# Design review: a nanobody against a YCII-related protein

The target is a YCII-related domain-containing protein from Myxococcota.

Target sequence: MMHIFECHLVAGSDPSTLLSEEALRETQAQVMTPDEARAVGFGKFSEPKDGGEVRLVAVAMRDAQWIHRVMERSPIVTSYKVHEVG

Starting nanobody, numbered sequentially along the chain: DVQLVESGGGLVQPGGSLRLSCAASGFTFSDYHMGWFRQAPGKEREFIGAIDNEGDNAYYADSEQGRFTISRDNSKNTLYLQMNSLRPEDTAVYYCAKLRRGKEGQNGNPTEIYWGQGTLVTVSS

Co-folded model of the target and the binder:
């Protein structure tokens, strides 16, 4: 089972800083733009508001708690939602 | 009522430094992520960076990383922006911003950003 985090970011922020290299290595999370997510069959997310950006973060269920902590602590994340897939 | 009051703006020569302050009141400052934005004449408001509610991690727009440093002092309800190596293109009104609460991101509505009054920074010979 896989979790997809729909993360809404402050307009103009740098999405590449959303997850640290450590988090990416430890969770093997895949960070996708909206176009990339649609290309792999995931299109269930909200449109960005007011120039904000959206990133879709796919992780295995066992790593989801780590990603929750990252999203809560990140000042560039305005809100996020979790989708269970699979 | 939420109030954000920026100060420290002024005229500075290219290559100079300036430290902006933002005094916050009307909310529990230490619970909220905070940010800095700027708006140059004729341009849209631009993100500079943000800092988490505890002051442990700061995030910067790609173009400004390395020259600007965001910090906060929760005991003084104050947010800071240290700007170094200033250039004429840094001329803008600089805004302090209240972002979302540090523990209420999941399934929430996107947080409306609350803006300060702004402080003018002019970089010119």
């Amino acid at each position: 089972m896989m979790h997809i985090f729909e993360c809404h970011l402050v307009a103009g922020s740098d999405p590449s800083t959303l997850l640290s290299e450590e988090a990416l290595r430890e969770t093997q999370a895949q960070v996708m733009t909206p176009d990339e997510a649609r290309a792999v069959g995931f299109g269930k997310f909200s449109e960005p508001k007011d120039g904000g950006e959206v990133r879709l973060v796919a992780v295995a269920m066992r790593d989801a708690q780590w990603i929750h902590r990252v999203m809560e602590r990140s000042p560039i994340v305005t809100s996020y939602k979790v989708h269970e897939v699979g | 009522d939420v109030q954000l009051v920026e100060s420290g703006g002024g005229l500075v020569q290219p290559g100079g430094s300036l430290r902006l302050s933002c005094a916050a009141s009307g909310f529990t400052f230490s619970d909220y992520h905070m940010g800095w934005f700027r708006q140059a004449p004729g341009k849209e408001r631009e993100f500079i960076g943000a800092i988490d509610n505890e002051g442990d991690n700061a995030y910067y727009a790609d173009s400004e990383q390395g020259r600007f440093t965001i910090s906060r002092d929760n005991s003084k309800n104050t947010l800071y922006l240290q700007m170094n190596s200033l250039r004429p293109e840094d001329t803008a009104v600089y805004y302090c911003a209240k972002l979302r609460r540090g523990k209420e991101g999941q399934n929430g509505n996107p947080t409306e950003i609350y803006w300060g009054q702004g402080t003018l920074v002019t970089v010119s010979s």

All structures and binding outcomes described here are computed predictions, not measured results.

## CDR1 and CDR2 beside target residues E72 to P75

Trial 1 makes the replacement H33P in the binder's CDR1, and the calculation strongly disfavors it. In the starting design, H33 hydrogen-bonds to the backbone of target E72 and rests against target P75. Proline cannot supply that side-chain bond and also constrains the backbone. Either could matter, but the variant cannot be placed reliably on the target.

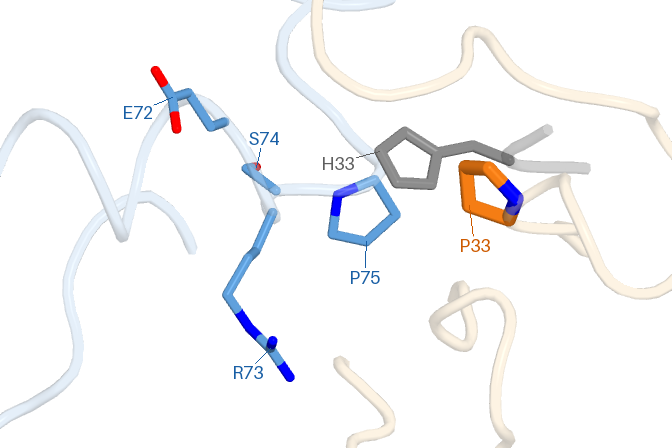
H33P, with the old side chain in gray, the new one in orange, and target E72, R73, S74 and P75 in blue. Throughout, dashed lines are the polar contacts of just the one model drawn; only those that persist from model to model count as bonds in the text.

Trial 2, N57I in CDR2, comes out level in the prediction. Asparagine only grazes target R73 and P75, whereas isoleucine lies against R73. The added contact brings no evident benefit in this setting, and the starting design remains the parent sequence.

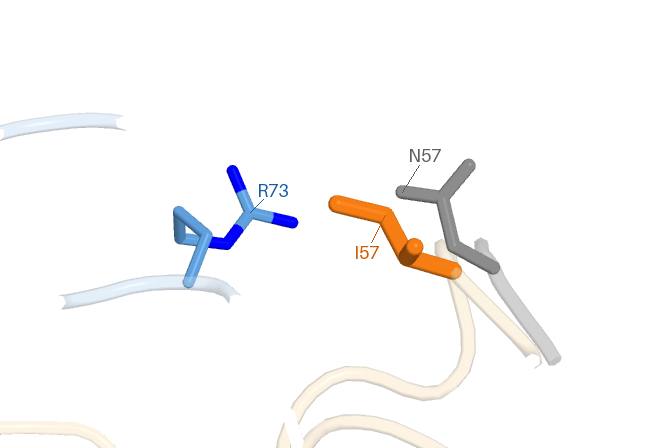
N57I beside target R73.

In trial 3, H33R is predicted to weaken binding greatly. No dependable binding pose emerges, so there are no new contacts to interpret. Arginine can donate hydrogen bonds, but its length and charge may be hard to accommodate where the compact histidine ring meets target E72 and P75.

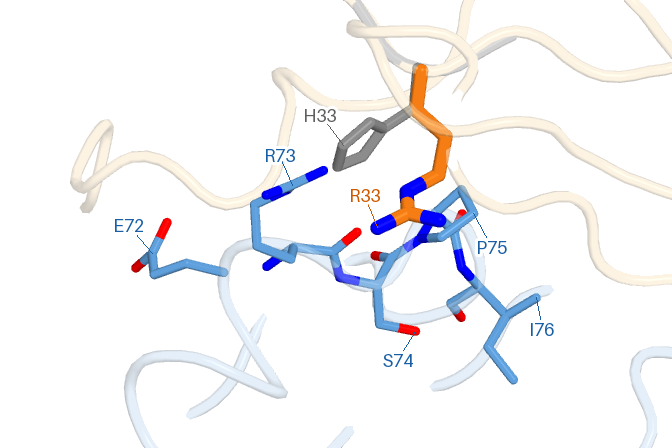
H33R laid onto the parent's pose, with target residues E72 to I76.

Trial 4 introduces D52N in CDR2, which the calculation favors. The binder residue gives up its salt bridge to target R73 while staying against P75. Nearby, binder H33 gains a hydrogen bond to the backbone of target S74, and binder N57 gains one to the backbone of target R73. Framework F47 reaches target I76, although binder Y59 leaves P75. A neutral amide may let the surrounding residues settle against the target backbone well enough to outweigh the lost charge pair. D52N is carried forward.

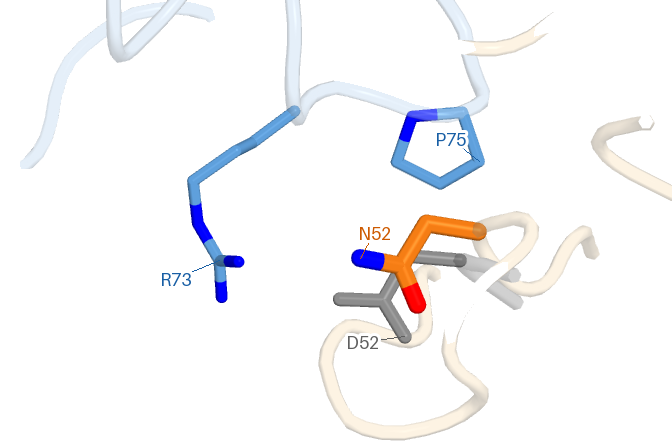
D52N with target R73 and P75.

## CDR3 near target Y80 and CDR2 near target I76

Trial 5, Q106M in CDR3, leaves predicted binding about the same. Glutamine lies against target Y80 and bonds through its own backbone to target E72. Methionine keeps the Y80 contact and reaches target H68, but the E72 bond disappears, as does one from binder R100 to the backbone of target S74. These changes may cancel, and Q106 stays.

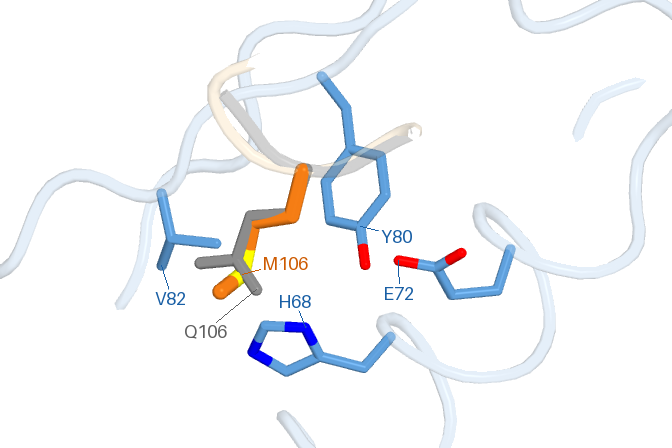
Q106M among target H68, E72, Y80 and V82.

With Y59L in CDR2, trial 6 comes out ahead in the prediction. The parent's tyrosine contacts target S13, T17 and I76 and hydrogen-bonds to the backbone of D14. Leucine keeps T17 and I76 and exchanges the rest for P75. Binder H33 also gains contact with target R73, and the backbone of binder E104 bonds to target E72. A smaller aliphatic side chain plausibly suits the nonpolar surface of P75 and I76 better. Y59L joins D52N in the parent sequence.

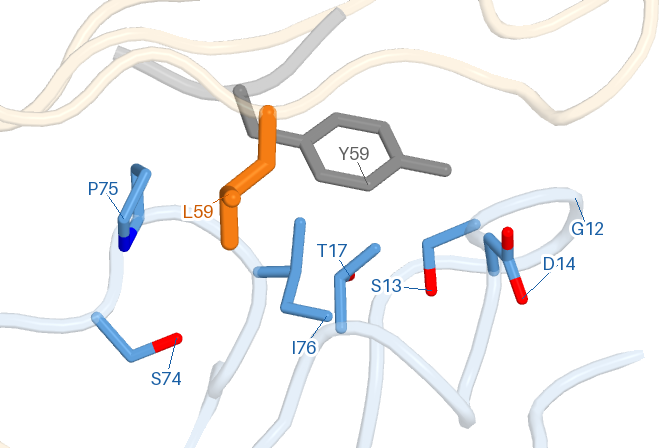
Y59L with target S13, D14, T17, P75 and I76 among the residues shown.

Trial 7 tests Q106R, which is neither favored nor disfavored by the calculation. Arginine preserves the contact with target Y80 and the backbone bond to target E72, and adds target H68. However, binder H33 loses touch with target R73, and binder E104 loses its bond to E72. The longer, charged side chain offers no net advantage and is not kept.

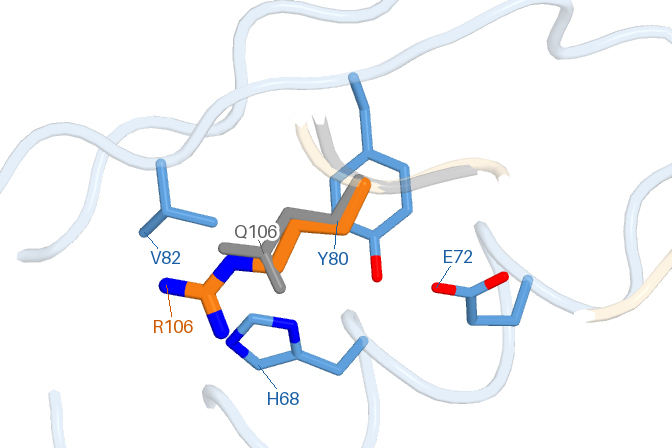
Q106R near target H68, E72, Y80 and V82.

## CDR1 and CDR3 around target E72

H33S, in trial 8, falls far behind in the prediction. In this parent, histidine hydrogen-bonds to the backbone of target E72 and S74 and sits against R73 and P75. Serine retains only the P75 contact, and binder R100 no longer lies against target E72. The serine hydroxyl is probably held too close to its own main chain to reach the partners that histidine engages.

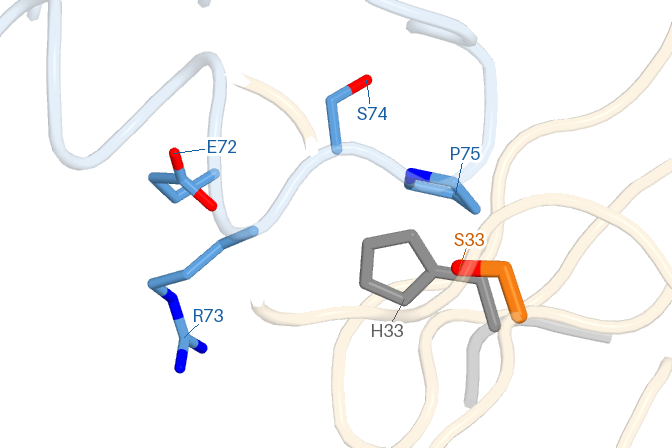
H33S facing target E72, R73, S74 and P75.

Trial 9 places G105L in CDR3 and is predicted to weaken binding. The glycine backbone hydrogen-bonds to target E72 and to the main chain of target Y80, which belongs to a strand. Leucine merely brushes both residues. Target E72 also loses its salt bridge with binder R100 and its bonds to the backbone of binder E104 and Q106. Making room for a side chain seems to displace this stretch of the loop.

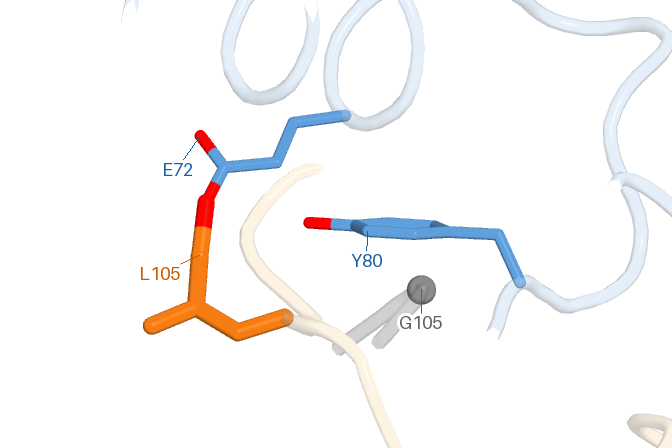
G105L with target E72 and Y80, the parent binder laid onto the variant's pose.

The calculation strongly disfavors H33T, the replacement in trial 10. Like serine, threonine keeps contact with target P75 but makes none of histidine's bonds to the target backbone. Binder R100 and E104 also lose interactions with target E72, and a new contact between binder N57 and target P75 does not compensate. A small polar side chain appears unable to stand in for the ring, even with an extra methyl group.

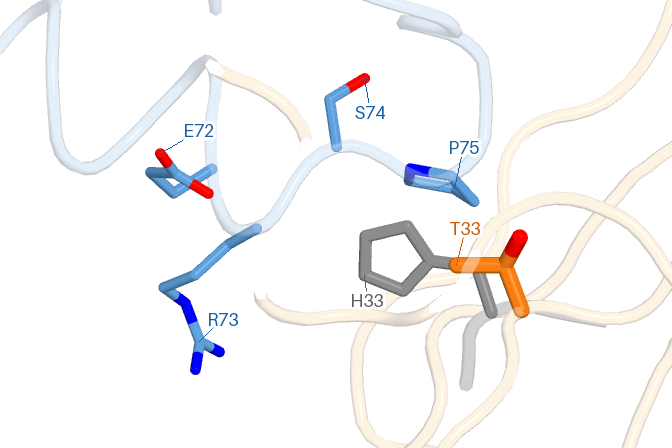
H33T alongside target residues E72 to P75.

In trial 11, G105N comes out behind in the prediction. Asparagine loses glycine's backbone bonds to target E72 and Y80, and binder R100, E104 and Q106 lose the same links to E72 as they do with leucine. Since polar and nonpolar replacements behave alike, the likely requirement is glycine's small size or its backbone freedom.

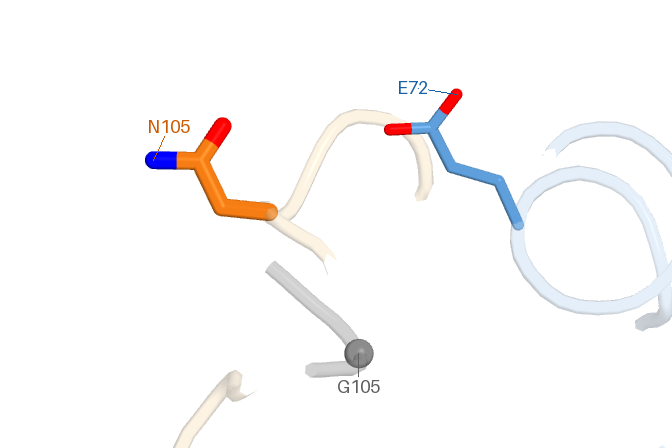
G105N beside target E72, with the parent binder superposed on the variant's pose.

Trial 12 makes R100M in CDR3, and predicted binding weakens sharply. Arginine hydrogen-bonds to the backbone of target M71, E72, S74 and V77, forms a salt bridge with E72, and lies along E72 and T78. Methionine only rests against V77 and T78. Binder E104 and G105 lose their backbone bonds too, although binder T111 gains a bond to the backbone of target T78. Arginine's positive, donor-rich tip probably suits the carbonyls exposed where the target helix ends, a role methionine cannot fill. The parent sequence still carries only D52N and Y59L.

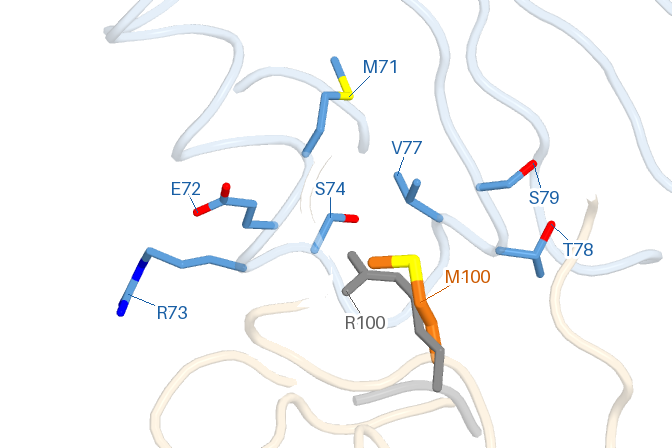
R100M with target M71, E72, S74, V77, T78 and their neighbors.

## The CDR2 and CDR3 sides of the site

Trial 13 applies N57I to the parent containing D52N and Y59L, and the calculation favors it. Asparagine skims target R73, S74 and P75, while isoleucine settles against R73, possibly along the nonpolar part of that side chain. Binder R100 loses its bond to the backbone of target S74. The same replacement makes the same R73 contact in trial 2 without benefit, so its value seems to depend on the intervening replacements, though neither can be singled out. N57I is carried forward.

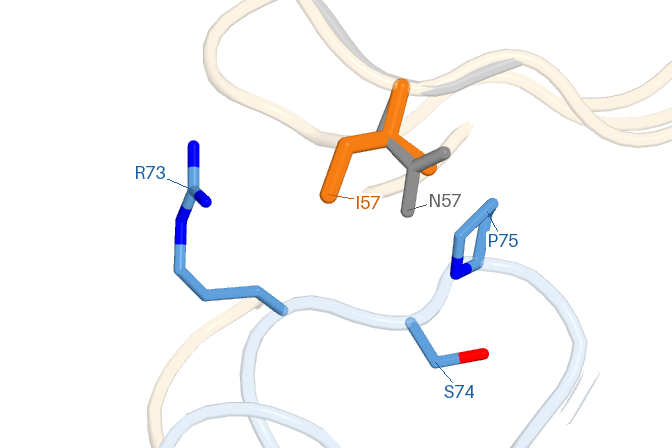
N57I next to target R73, S74 and P75.

Q106F, in trial 14, ties with the parent sequence in the prediction. Phenylalanine extends the contact from target Y80 to H68 and V82 and keeps the backbone bond to E72. Binder R100 regains its bond to target S74, but it and binder E104 lose contacts with target E72, and binder H33 leaves target R73. These losses may offset the broader aromatic contact, and Q106 is retained.

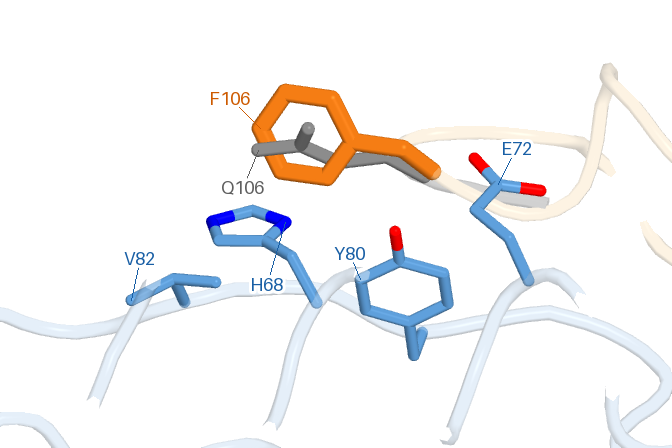
Q106F with target H68, E72, Y80 and V82.

Trial 15, L59W, is strongly disfavored by the calculation. Leucine sits against target T17, P75 and I76. Tryptophan keeps I76, touches S13 and D14 and hydrogen-bonds to T17, but gives up P75. This resembles the tyrosine in trial 6, suggesting that bulky aromatics fit this spot less well than leucine even when they add a hydrogen bond. L59 stays.

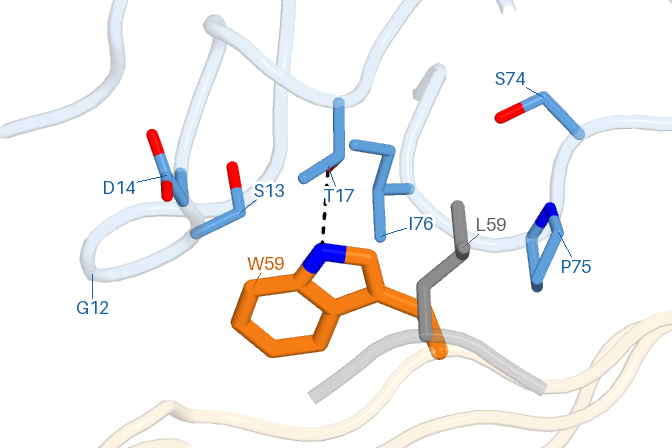
L59W and nearby target residues, including S13, D14, T17, P75 and I76.

In trial 16, L99Q in CDR3 has little effect on predicted binding and is not adopted. Leucine makes only glancing contact with target P75, and glutamine is similarly marginal at V10 and P75. Framework D62 comes against target D14, a residue of like charge. Neither side chain at position 99 appears to contribute much to the interface.

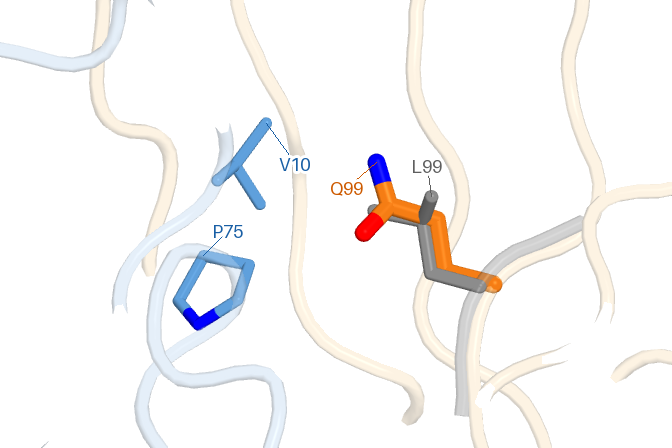
L99Q near target V10 and P75.

Trial 17 tests Q106R on the parent that includes N57I, and the prediction is essentially unchanged. Arginine adds target H68 while keeping the Y80 contact and the backbone bond to E72, this time with no losses elsewhere. Reaching H68 therefore seems to be worth little in itself, and glutamine remains.

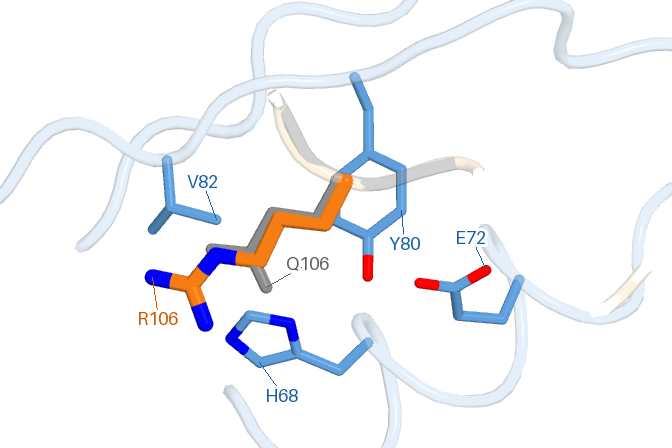
Q106R shown against target H68, E72, Y80 and V82.

Trial 18 brings D56Y to CDR2 and comes out behind in the prediction. Aspartate forms a salt bridge with target R73, for which tyrosine substitutes a hydrogen bond. Binder E54 loses its own salt bridge to R73, while binder R100 regains its bond to target S74. The loss of charge pairing around R73 is the likeliest cause, and D56 is kept.

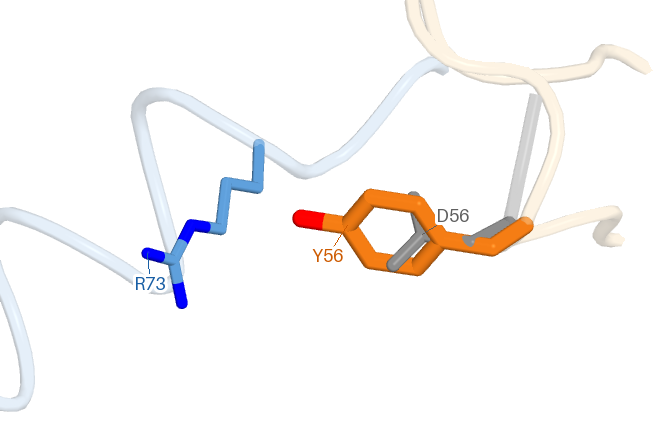
D56Y beside target R73.

With G102A in CDR3, trial 19 is level with the parent sequence in the calculation. Both glycine and alanine scarcely reach target E72. Binder R100 recovers its bond to target S74 but loses its salt bridge and close contact with E72, and binder E104 loses its bond there too. Those particular links may thus be dispensable while R100 still bonds to the target backbone. The replacement is not carried forward.

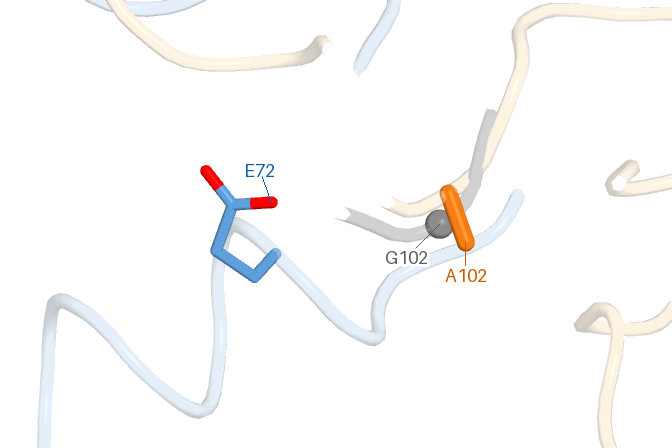
G102A near target E72.

## The whole interface

The best design of the series combines D52N, N57I and Y59L, all in CDR2, and comes out far ahead of the start in the prediction. Its interface is modelled with confidence.

Final sequence: DVQLVESGGGLVQPGGSLRLSCAASGFTFSDYHMGWFRQAPGKEREFIGAINNEGDIALYADSEQGRFTISRDNSKNTLYLQMNSLRPEDTAVYYCAKLRRGKEGQNGNPTEIYWGQGTLVTVSS

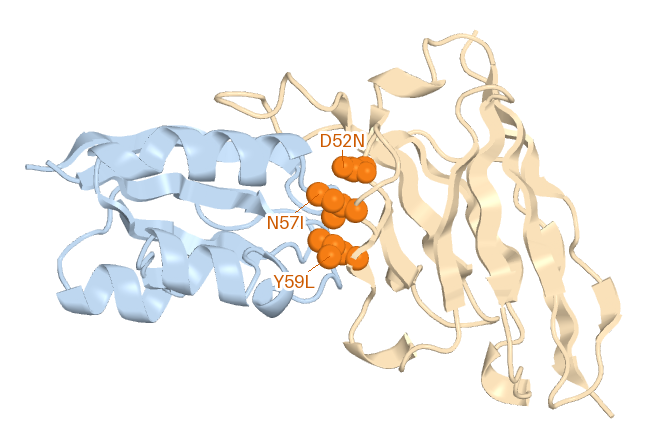
The final complex, with the target in pale blue, the binder in pale orange, and the side chains changed by D52N, N57I and Y59L as orange spheres.

The predictions favor a binder that satisfies the target's exposed backbone from M71 to Y80. Binder H33 and R100 appear to anchor the interface with side-chain hydrogen bonds, while binder G105 and N107 pair their backbones with target Y80. That argues for keeping histidine at 33, arginine at 100 and glycine at 105.

Around target R73, the calculation prefers neutral asparagine at binder position 52, acidic aspartate at 56 and, with N52 and L59 present, nonpolar isoleucine at 57. Leucine at binder position 59 suits target T17, P75 and I76. Framework F37 and F47 cover target V10 in the model, though neither is varied here.

The replacements to avoid, on these predictions, are proline, arginine, serine or threonine at binder position 33, methionine at 100, added bulk at 105, large aromatics at 59 and tyrosine in place of the acid at 56. Binder positions 99, 102 and 106 tolerate the replacements tried, with no predicted gain in binding.